A methionine on a helix of Tail protein E, the target, stands at the centre of the site considered here, and the starting nanobody surrounds it with a tyrosine, a phenylalanine and a leucine. All structures and binding effects described below are computed, and none has been measured.

Target sequence: MKKVTLKQGILRGEKRITEIEVRKPLTKQLRGTNLTSLMQLSVDEWCIVLPRITTPKLDKADFATMSAADLLKLSGKALDLMSEDFDEADEEDSEEQGKGEILA

Starting nanobody: QVQLQESGGGLVQAGGSLRLSCAASGTLKNIIYRGWYRQAPGKEREFVAAIFSDGRILYADSVKGRFTISRDNAKNTVYLQMNSLKPEDTAVYYCAVLIANDDDGSSTSYWGQGTQVTVSS

Predicted complex (target, then binder):
């Protein structure tokens, strides 16, 4: 789960919310869509997936007024989460510190 | 503007290998990902592989384990190593780049002209 900071944000009552938590979409959250369309940032397909993987939950009213920039931030983060299953990237960083000195 | 040029396509027997290259010219900034799509005769274009700006990689299930995407940032080039090729991999392969525009954060896609890959049985 990762946070996305929106530029425009969404409205909830009088409050403008700019921080959205995005979860990794699983097979269930991707039903009714296809990866090819999602990778091309199909608005229709992301409007299906994003409500299933966001907190607060996005709805139709949010998408009706959402800026292109905010949609890109949300969909881009979701794609990033899909690209990394079980790779343990943070352990990779700890082993390759990039020091000029070789200790291990 | 960005121009993309693919190379490395051709005819190969099943089980063989090919390596595609995609050189980019022009200014590339705010890259979301670079990658490959393919379109077989009579079918819709489908996603194959992408490498994101931070180096993370995503593959379509149909090519995972057989295809490897990589990049050379100094040459502004992305590669697709295709091993264990099957007749089902026969398609025109397109290089693609997705960027985030500076002004409003919208995105722009750039596409190459495509290179033919034909895998004979």
């Amino acid at each position: 789960m990762k946070k996305v900071t929106l530029k425009q944000g969404i409205l909830r009552g009088e409050k403008r919310i700019t921080e959205i938590e995005v979860r990794k979409p699983l097979t269930k959250q991707l039903r009714g869509t296809n990866l090819t369309s999602l990778m091309q940032l199909s608005v229709d397909e992301w409007c299906i997936v994003l409500p299933r993987i966001t907190t607060p939950k996005l709805d139709k009213a949010d998408f009706a007024t959402m800026s292109a920039a905010d949609l890109l931030k949300l969909s881009g983060k979701a794609l990033d989460l899909m690209s990394e299953d079980f790779d343990e990237a943070d352990e990779e960083d700890s082993e390759e510190q990039g020091k000029g000195e070789i200790l291990a | 503007q960005v121009q993309l040029q693919e190379s490395g396509g051709g005819l190969v027997q099943a089980g063989g290998s090919l390596r595609l290259s995609c050189a980019a010219s022009g200014t590339l900034k705010n890259i979301i990902y670079r990658g490959w799509y393919r379109q077989a005769p009579g079918k819709e274009r489908e996603f194959v592989a992408a490498i994101f700006s931070d180096g993370r990689i995503l593959y379509a299930d149909s090519v995972k384990g057989r295809f490897t995407i990589s990049r050379d940032n100094a040459k502004n080039t992305v590669y697709l190593q295709m091993n264990s090729l099957k007749p089902e991999d026969t398609a025109v392969y397109y290089c693609a780049v997705l960027i985030a525009n500076d002004d409003d954060g919208s995105s722009t896609s750039y596409w190459g002209q495509g290179t033919q890959v034909t895998v004979s049985s």

Numbering runs sequentially along each chain, not by an antibody scheme. The methionine is target Met39, and its binder partners are Tyr33, Phe47 and Leu58. Each trial alters the parent, the best design so far, and is compared with it.

The first trial places Ser106Val in CDR3, and predicted binding goes up. The serine only grazes target Ala68, whereas valine rests against Ala69 and Leu72, a nonpolar patch that plausibly suits its methyl groups. The nanobody also moves: its Ile32 leaves target Leu72 for Gly76 and Asp80, and its Tyr33 reaches target Leu79. The change is carried forward.

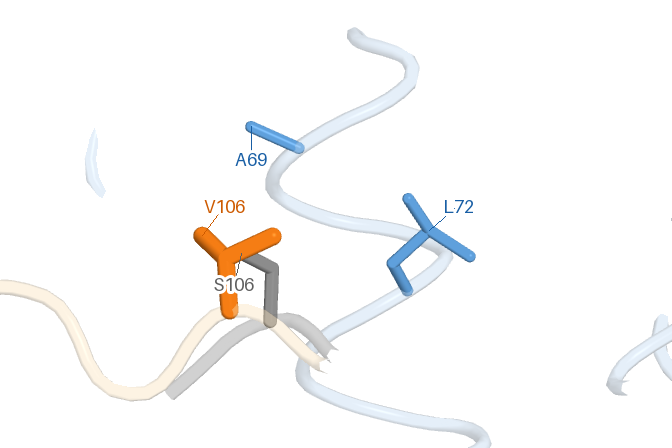
Ser106Val beside target Ala69 and Leu72, with the old side chain gray, the new one orange and target residues blue. The close-ups each come from a single predicted structure, whose polar contacts are dashed; the text counts only contacts that most of the models share.

Asp104Gly, in the same loop, is a large predicted regression. The aspartate hydrogen-bonds to target Lys73 through its backbone, while the variant cannot be placed reliably on the target. Glycine could make the same bond, so the contact does not explain the loss, although added loop flexibility might.

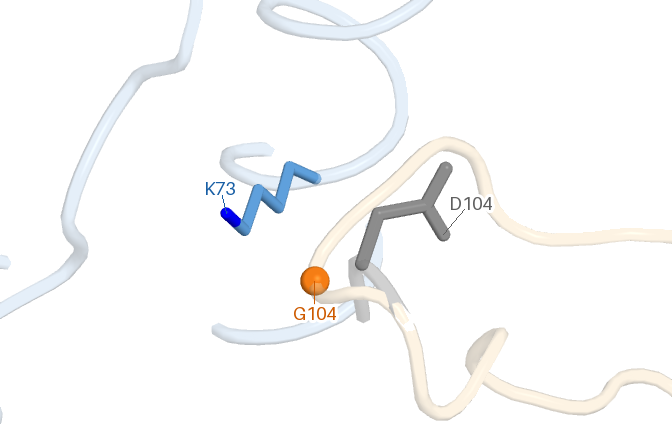
Asp104Gly, with target Lys73.

Under Tyr33Arg + Phe52Gly, modelled binding is severely impaired. Tyr33 in CDR1 hydrogen-bonds to the backbone of target Met39 and lies against Met39 and Leu79, while Phe52 in CDR2 covers target Met39, Ser83 and Phe86. No dependable complex emerges without them. Stripping aromatic cover from the methionine is a likely cause, but the two changes cannot be separated here.

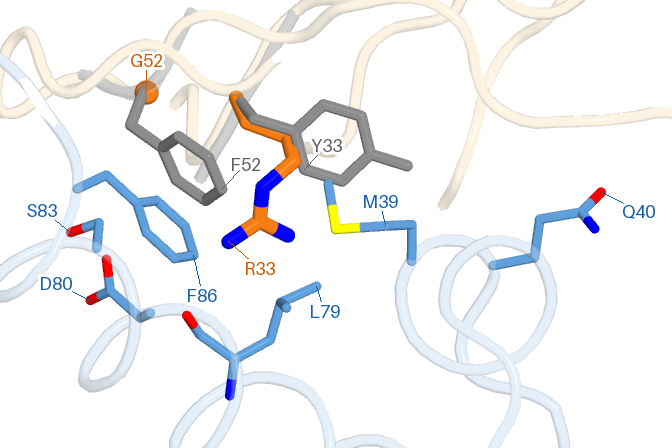
Tyr33Arg + Phe52Gly, with target Met39, Leu79, Ser83 and Phe86.

When Asp104Pro enters the binder, predicted affinity falls. The backbone bond to target Lys73 disappears, and proline merely brushes Ala68. Binder Arg56 regains a salt bridge with target Asp80, but binder Ile32 and Tyr33 give up their newly acquired packing. Since both flexible glycine and rigid proline do worse, aspartate may support a particular loop shape.

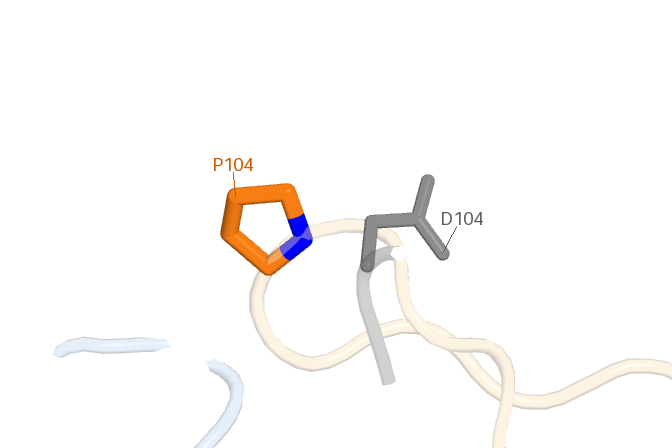
Asp104Pro, with no target residue near enough to be drawn.

With Leu58Tyr in CDR2, computed binding drops sharply. Leucine sits among target Leu35, Met39 and Phe86, and the tyrosine variant finds no settled position. This hydrophobic cluster probably lacks room for a larger ring with a polar tip.

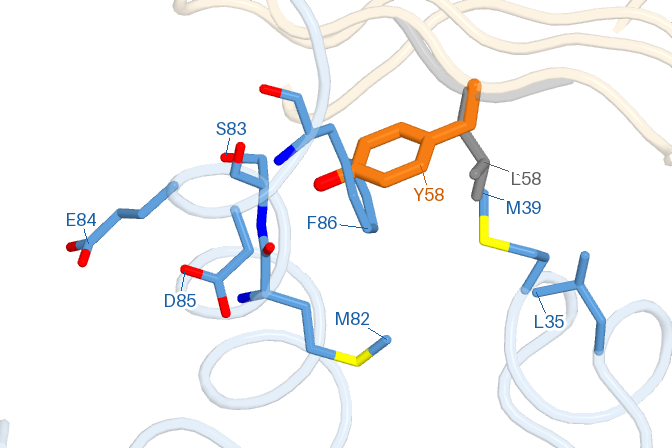
Leu58Tyr, with target Leu35, Met39, Met82 and Phe86.

Phe52Ile is predicted to be a major step back from the parent. The ring's contacts with target Met39, Ser83 and Phe86 give way to an uncertain placement, suggesting that hydrophobicity alone cannot replace a broad, flat surface.

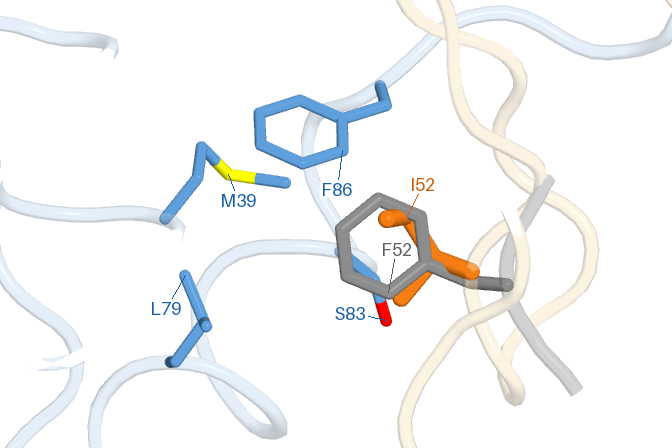
Phe52Ile, with target Met39, Leu79, Ser83 and Phe86.

Expected binding under Leu58Tyr + Gly105Thr is greatly weakened. Binder Leu58 is again taken from its hydrophobic cluster, while Gly105 in CDR3 has only a glancing contact with target Lys73 to lose. The complex is poorly defined, as with the tyrosine alone, so little can be inferred about threonine.

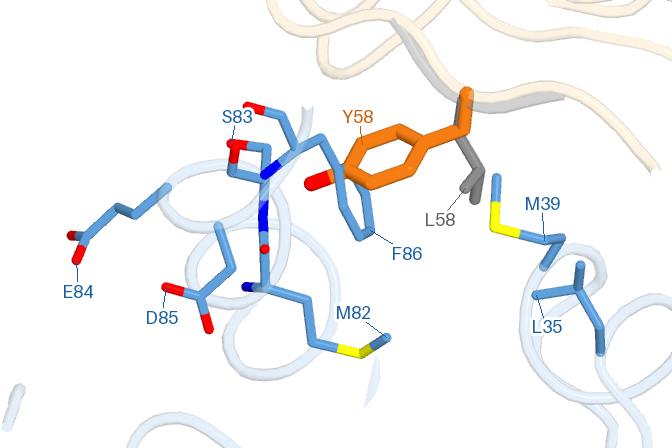
The Leu58Tyr change of this pair, with target Leu35, Met39 and Phe86.

When Ile32Thr + Tyr33Ile is put into CDR1, predicted affinity falls steeply. In the parent, Ile32 meets target Gly76 and Asp80, and Tyr33 spans target Met39 and Leu79. The variant has no trustworthy fit. Isoleucine lacks tyrosine's reach and hydroxyl, and threonine is smaller and more polar than isoleucine, so either change could be responsible.

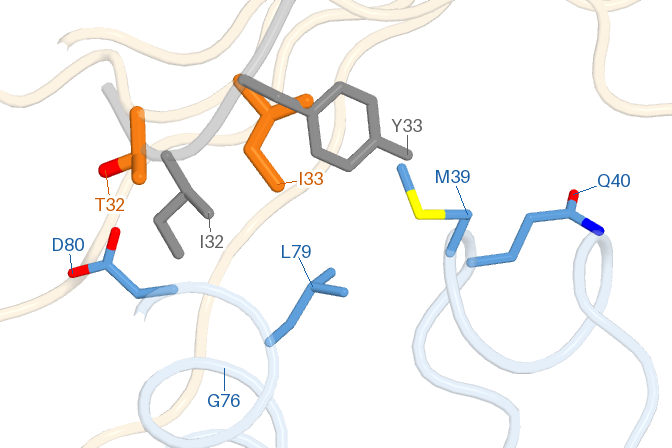
Ile32Thr + Tyr33Ile, with target Met39, Gly76, Leu79 and Asp80.

Arg56Asn in CDR2 sends modelled binding far down. In this parent, arginine forms a salt bridge with target Glu88, hydrogen-bonds to the backbone of Phe86 and lies along both. Asparagine, in a shifted complex, rests only on target Ser83. Being short and neutral, it apparently offers little in exchange.

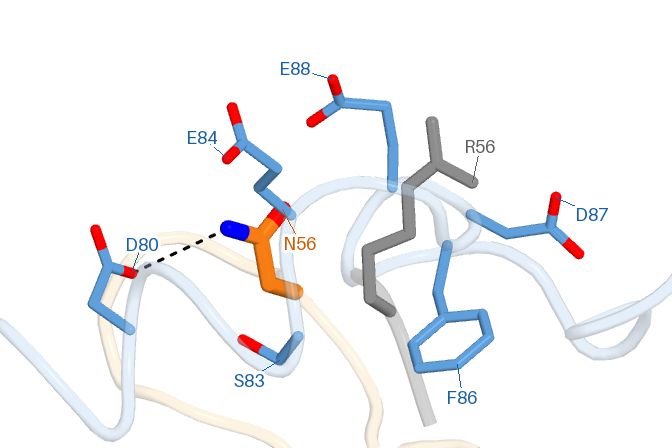
Arg56Asn, with target Ser83, Phe86 and Glu88.

Phe52Leu is a large computed regression. No clear arrangement replaces the ring's packing on target Met39, Ser83 and Phe86. Leucine and isoleucine branch differently yet fare alike, which points to a need for the ring's size or flatness.

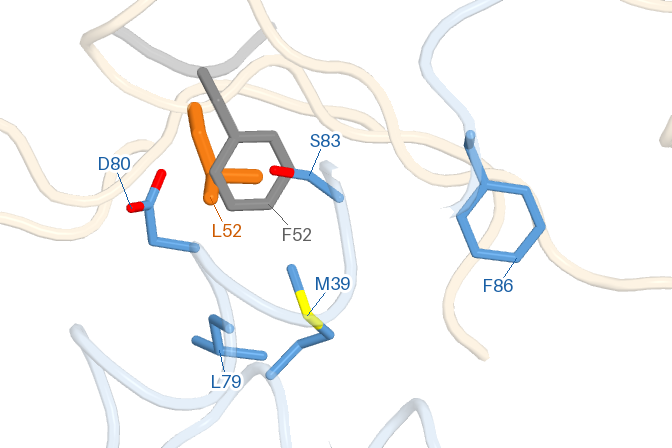
Phe52Leu, with target Met39, Leu79, Ser83 and Phe86.

Predicted binding under Arg56Ser + Gly105Pro is badly impaired. Serine cannot reproduce arginine's links to target Phe86 and Glu88, and proline restricts the CDR3 backbone near target Lys73. The variant lacks a reliable placement, and each change's share is unknown.

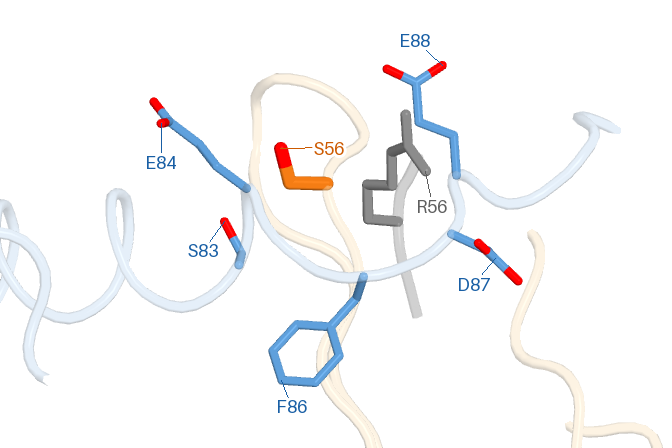
The Arg56Ser change of this pair, with target Ser83, Phe86 and Glu88.

When the binder takes Asp54Ser + Asp102Leu, predicted affinity rises. In CDR2, position 54 trades a hydrogen bond to target Ser83 for a light touch on Asp80. In CDR3, Asp102 has no consistent partner, whereas leucine settles on target Leu72 and Lys73. The nanobody shifts, giving up the packing of its Ile32 and the contact of its Tyr33 with target Leu79. In return, binder Ile57 bonds backbone to backbone with target Glu84, and binder Leu58 and Ala100 meet target Ser83 and Leu72, respectively. New hydrophobic contact and less negative charge beside an acidic stretch may both contribute. The pair is carried forward.

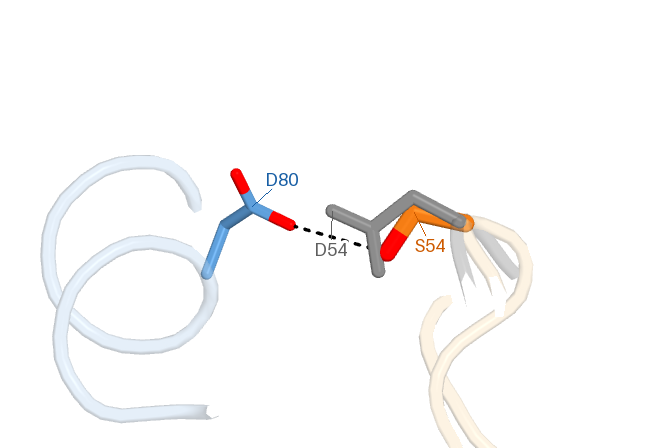
The Asp54Ser change of this pair, with target Asp80.

With Leu58Ser + Ser107Gly, computed binding is down heavily. Leu58, now against target Met39, Met82 and Ser83, becomes a serine that scarcely reaches Ser83. Position 107 in CDR3 skims the target both before and after, so lost leucine packing is the likelier cause, though it is not isolated.

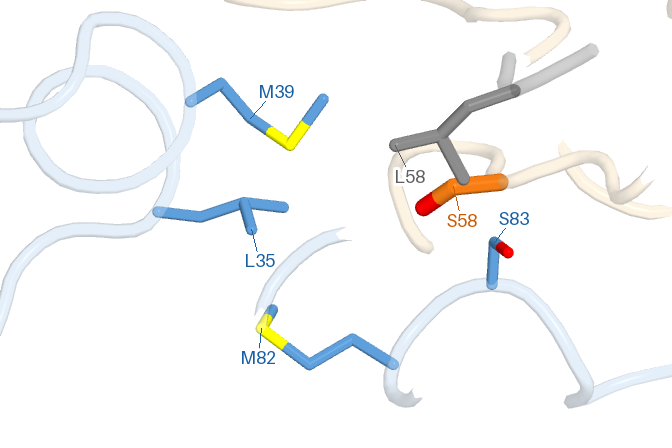
The Leu58Ser change of this pair, with target Leu35, Met39, Met82 and Ser83.

Arg56His is a predicted regression. Arginine now hydrogen-bonds to target Ser83 and the backbone of Asp80, whereas histidine leans on Ser83 and Glu84 without such bonds. Binder Ile57 also loses its bond to target Glu84, and binder Leu58 its contact with target Ser83, suggesting that the ring displaces CDR2.

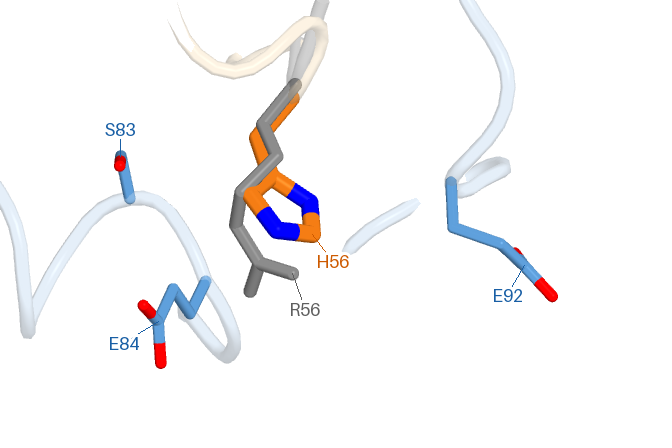
Arg56His, with target Ser83, Glu84 and Glu92.

Under Gly105Phe, modelled binding is strongly impaired. Glycine lightly touches target Ala68, Ala69 and Leu72, while phenylalanine presses on Lys7 and Ala69. The complex rearranges and gains some packing elsewhere, but CDR2 loses the same links to target Glu84 and Ser83. Bulk in one loop can apparently unseat another.

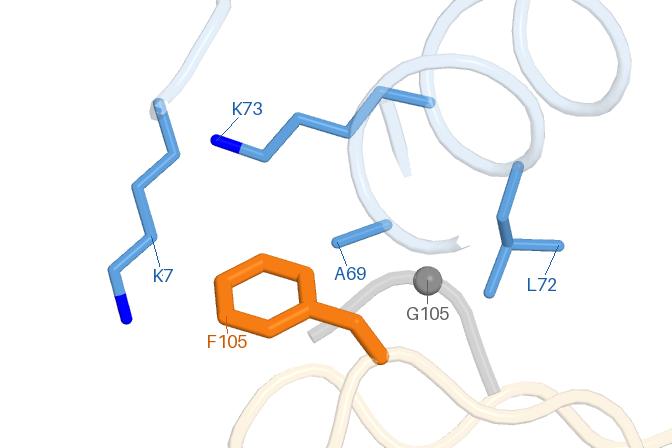
Gly105Phe, with target Lys7, Ala69, Leu72 and Lys73.

When Ile57Leu + Gly105Lys is introduced, expected affinity falls far. Position 57 exchanges its bond to target Glu84 and packing on Phe86 for contact with Ala89. The new lysine meets target Ala69 but lies near the equally positive Lys7. Repulsion and a displaced CDR2 are both plausible causes.

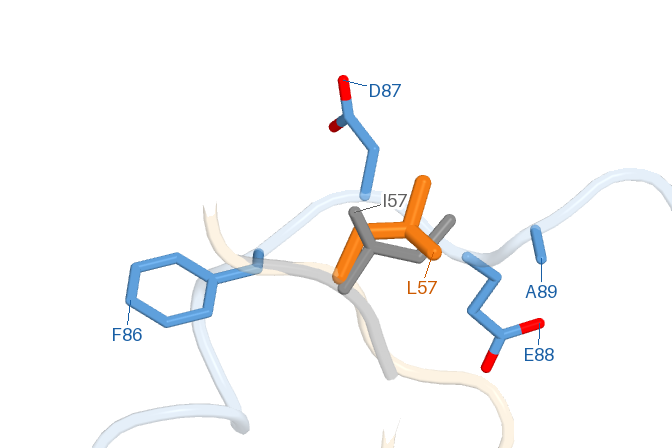
The Ile57Leu change of this pair, with target Phe86, Asp87, Glu88 and Ala89.

Ile57Thr leaves predicted binding about flat. Threonine only skirts target Ser83 and Asp85, without the Glu84 bond or Phe86 packing, and binder Leu58 slips off target Ser83. The contacts do not explain this tolerance, which cautions against treating the Glu84 bond as essential. The parent is retained.

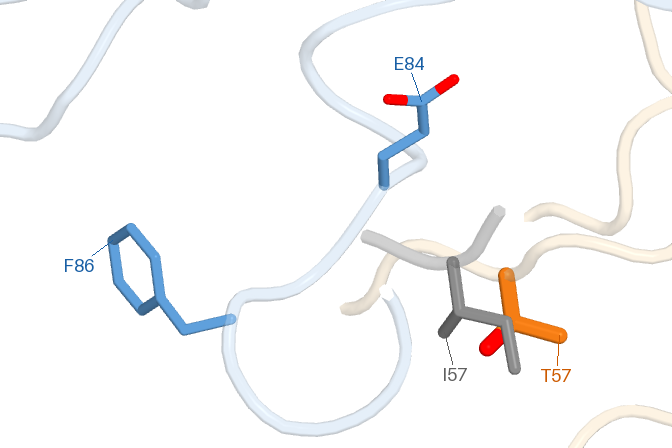
Ile57Thr, with target Glu84 and Phe86.

Arg56Gly is a predicted improvement and is carried forward. Arginine's hydrogen bonds to target Asp80 and Ser83 vanish, and glycine hardly meets Ser83 and Glu84, so direct contacts do not account for the gain. Glycine may allow a CDR2 turn less accessible to histidine, asparagine or serine, although the last two appear only in an earlier parent.

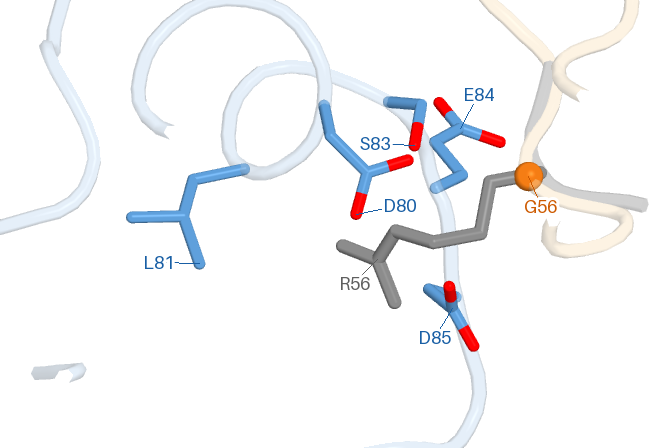
Arg56Gly, with target Asp80, Ser83, Glu84 and Asp85.

Computed binding under Ile32Phe + Ala100Ile is improved. Ile32 has no stable partner in this parent, whereas phenylalanine lies on target Gly76 and Leu79, where the glycine plausibly leaves room for a ring. In CDR3, isoleucine keeps alanine's contact with target Leu72 and adds Leu41. Binder Leu98 gains target Gln40, while binder Leu58 leaves target Ser83. Both larger side chains seem to fill nonpolar space, and they are kept together, with neither tested alone.

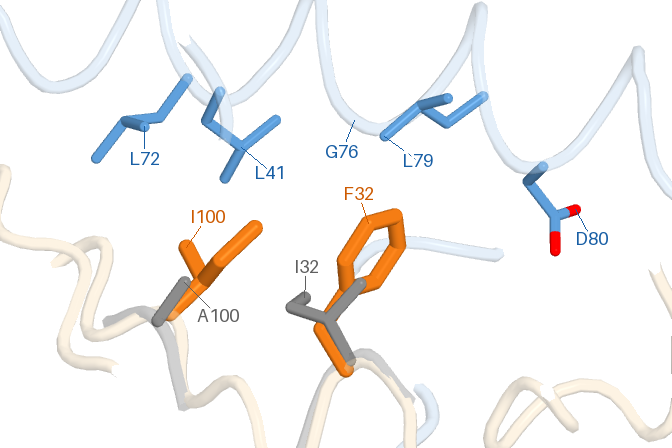
Ile32Phe + Ala100Ile, with target Leu41, Leu72, Gly76 and Leu79.

The best design overall carries Ile32Phe + Asp54Ser + Arg56Gly + Ala100Ile + Asp102Leu + Ser106Val. It is predicted to bind far better than the starting nanobody, and its interface is modelled with confidence.

Final sequence: QVQLQESGGGLVQAGGSLRLSCAASGTLKNIFYRGWYRQAPGKEREFVAAIFSSGGILYADSVKGRFTISRDNAKNTVYLQMNSLKPEDTAVYYCAVLIINLDDGVSTSYWGQGTQVTVSS

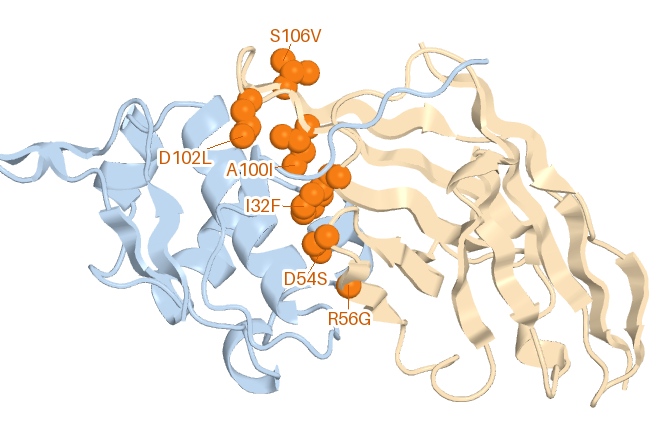
The final complex, with the target pale blue, the binder pale orange and side chains that differ from the start as orange spheres.

For this target, the predictions favor a binder that encloses Met39 with aromatic Tyr33, Phe47 and Phe52 and aliphatic Leu58. Framework Tyr37 and Phe47, neither of them varied, also hold the region around target Thr36. Beyond this core, they favor nonpolar cover for the helix bearing target Leu72, Gly76 and Leu79: a ring at binder position 32 and branched side chains at 100 and 102. Valine at 106 helps when introduced, although it is not a main contact in the final complex. Facing target Asp80 to Glu84, the preferred CDR2 has small, neutral residues, with glycine at 56 and a serine at 54 that finally hydrogen-bonds to Asp80, while position 57 accepts isoleucine or threonine. The predictions disfavor replacing the binder's ring at 52 with an aliphatic chain, tyrosine and probably serine at 58, asparagine or histidine at 56, glycine or proline at 104, and bulk in place of Gly105.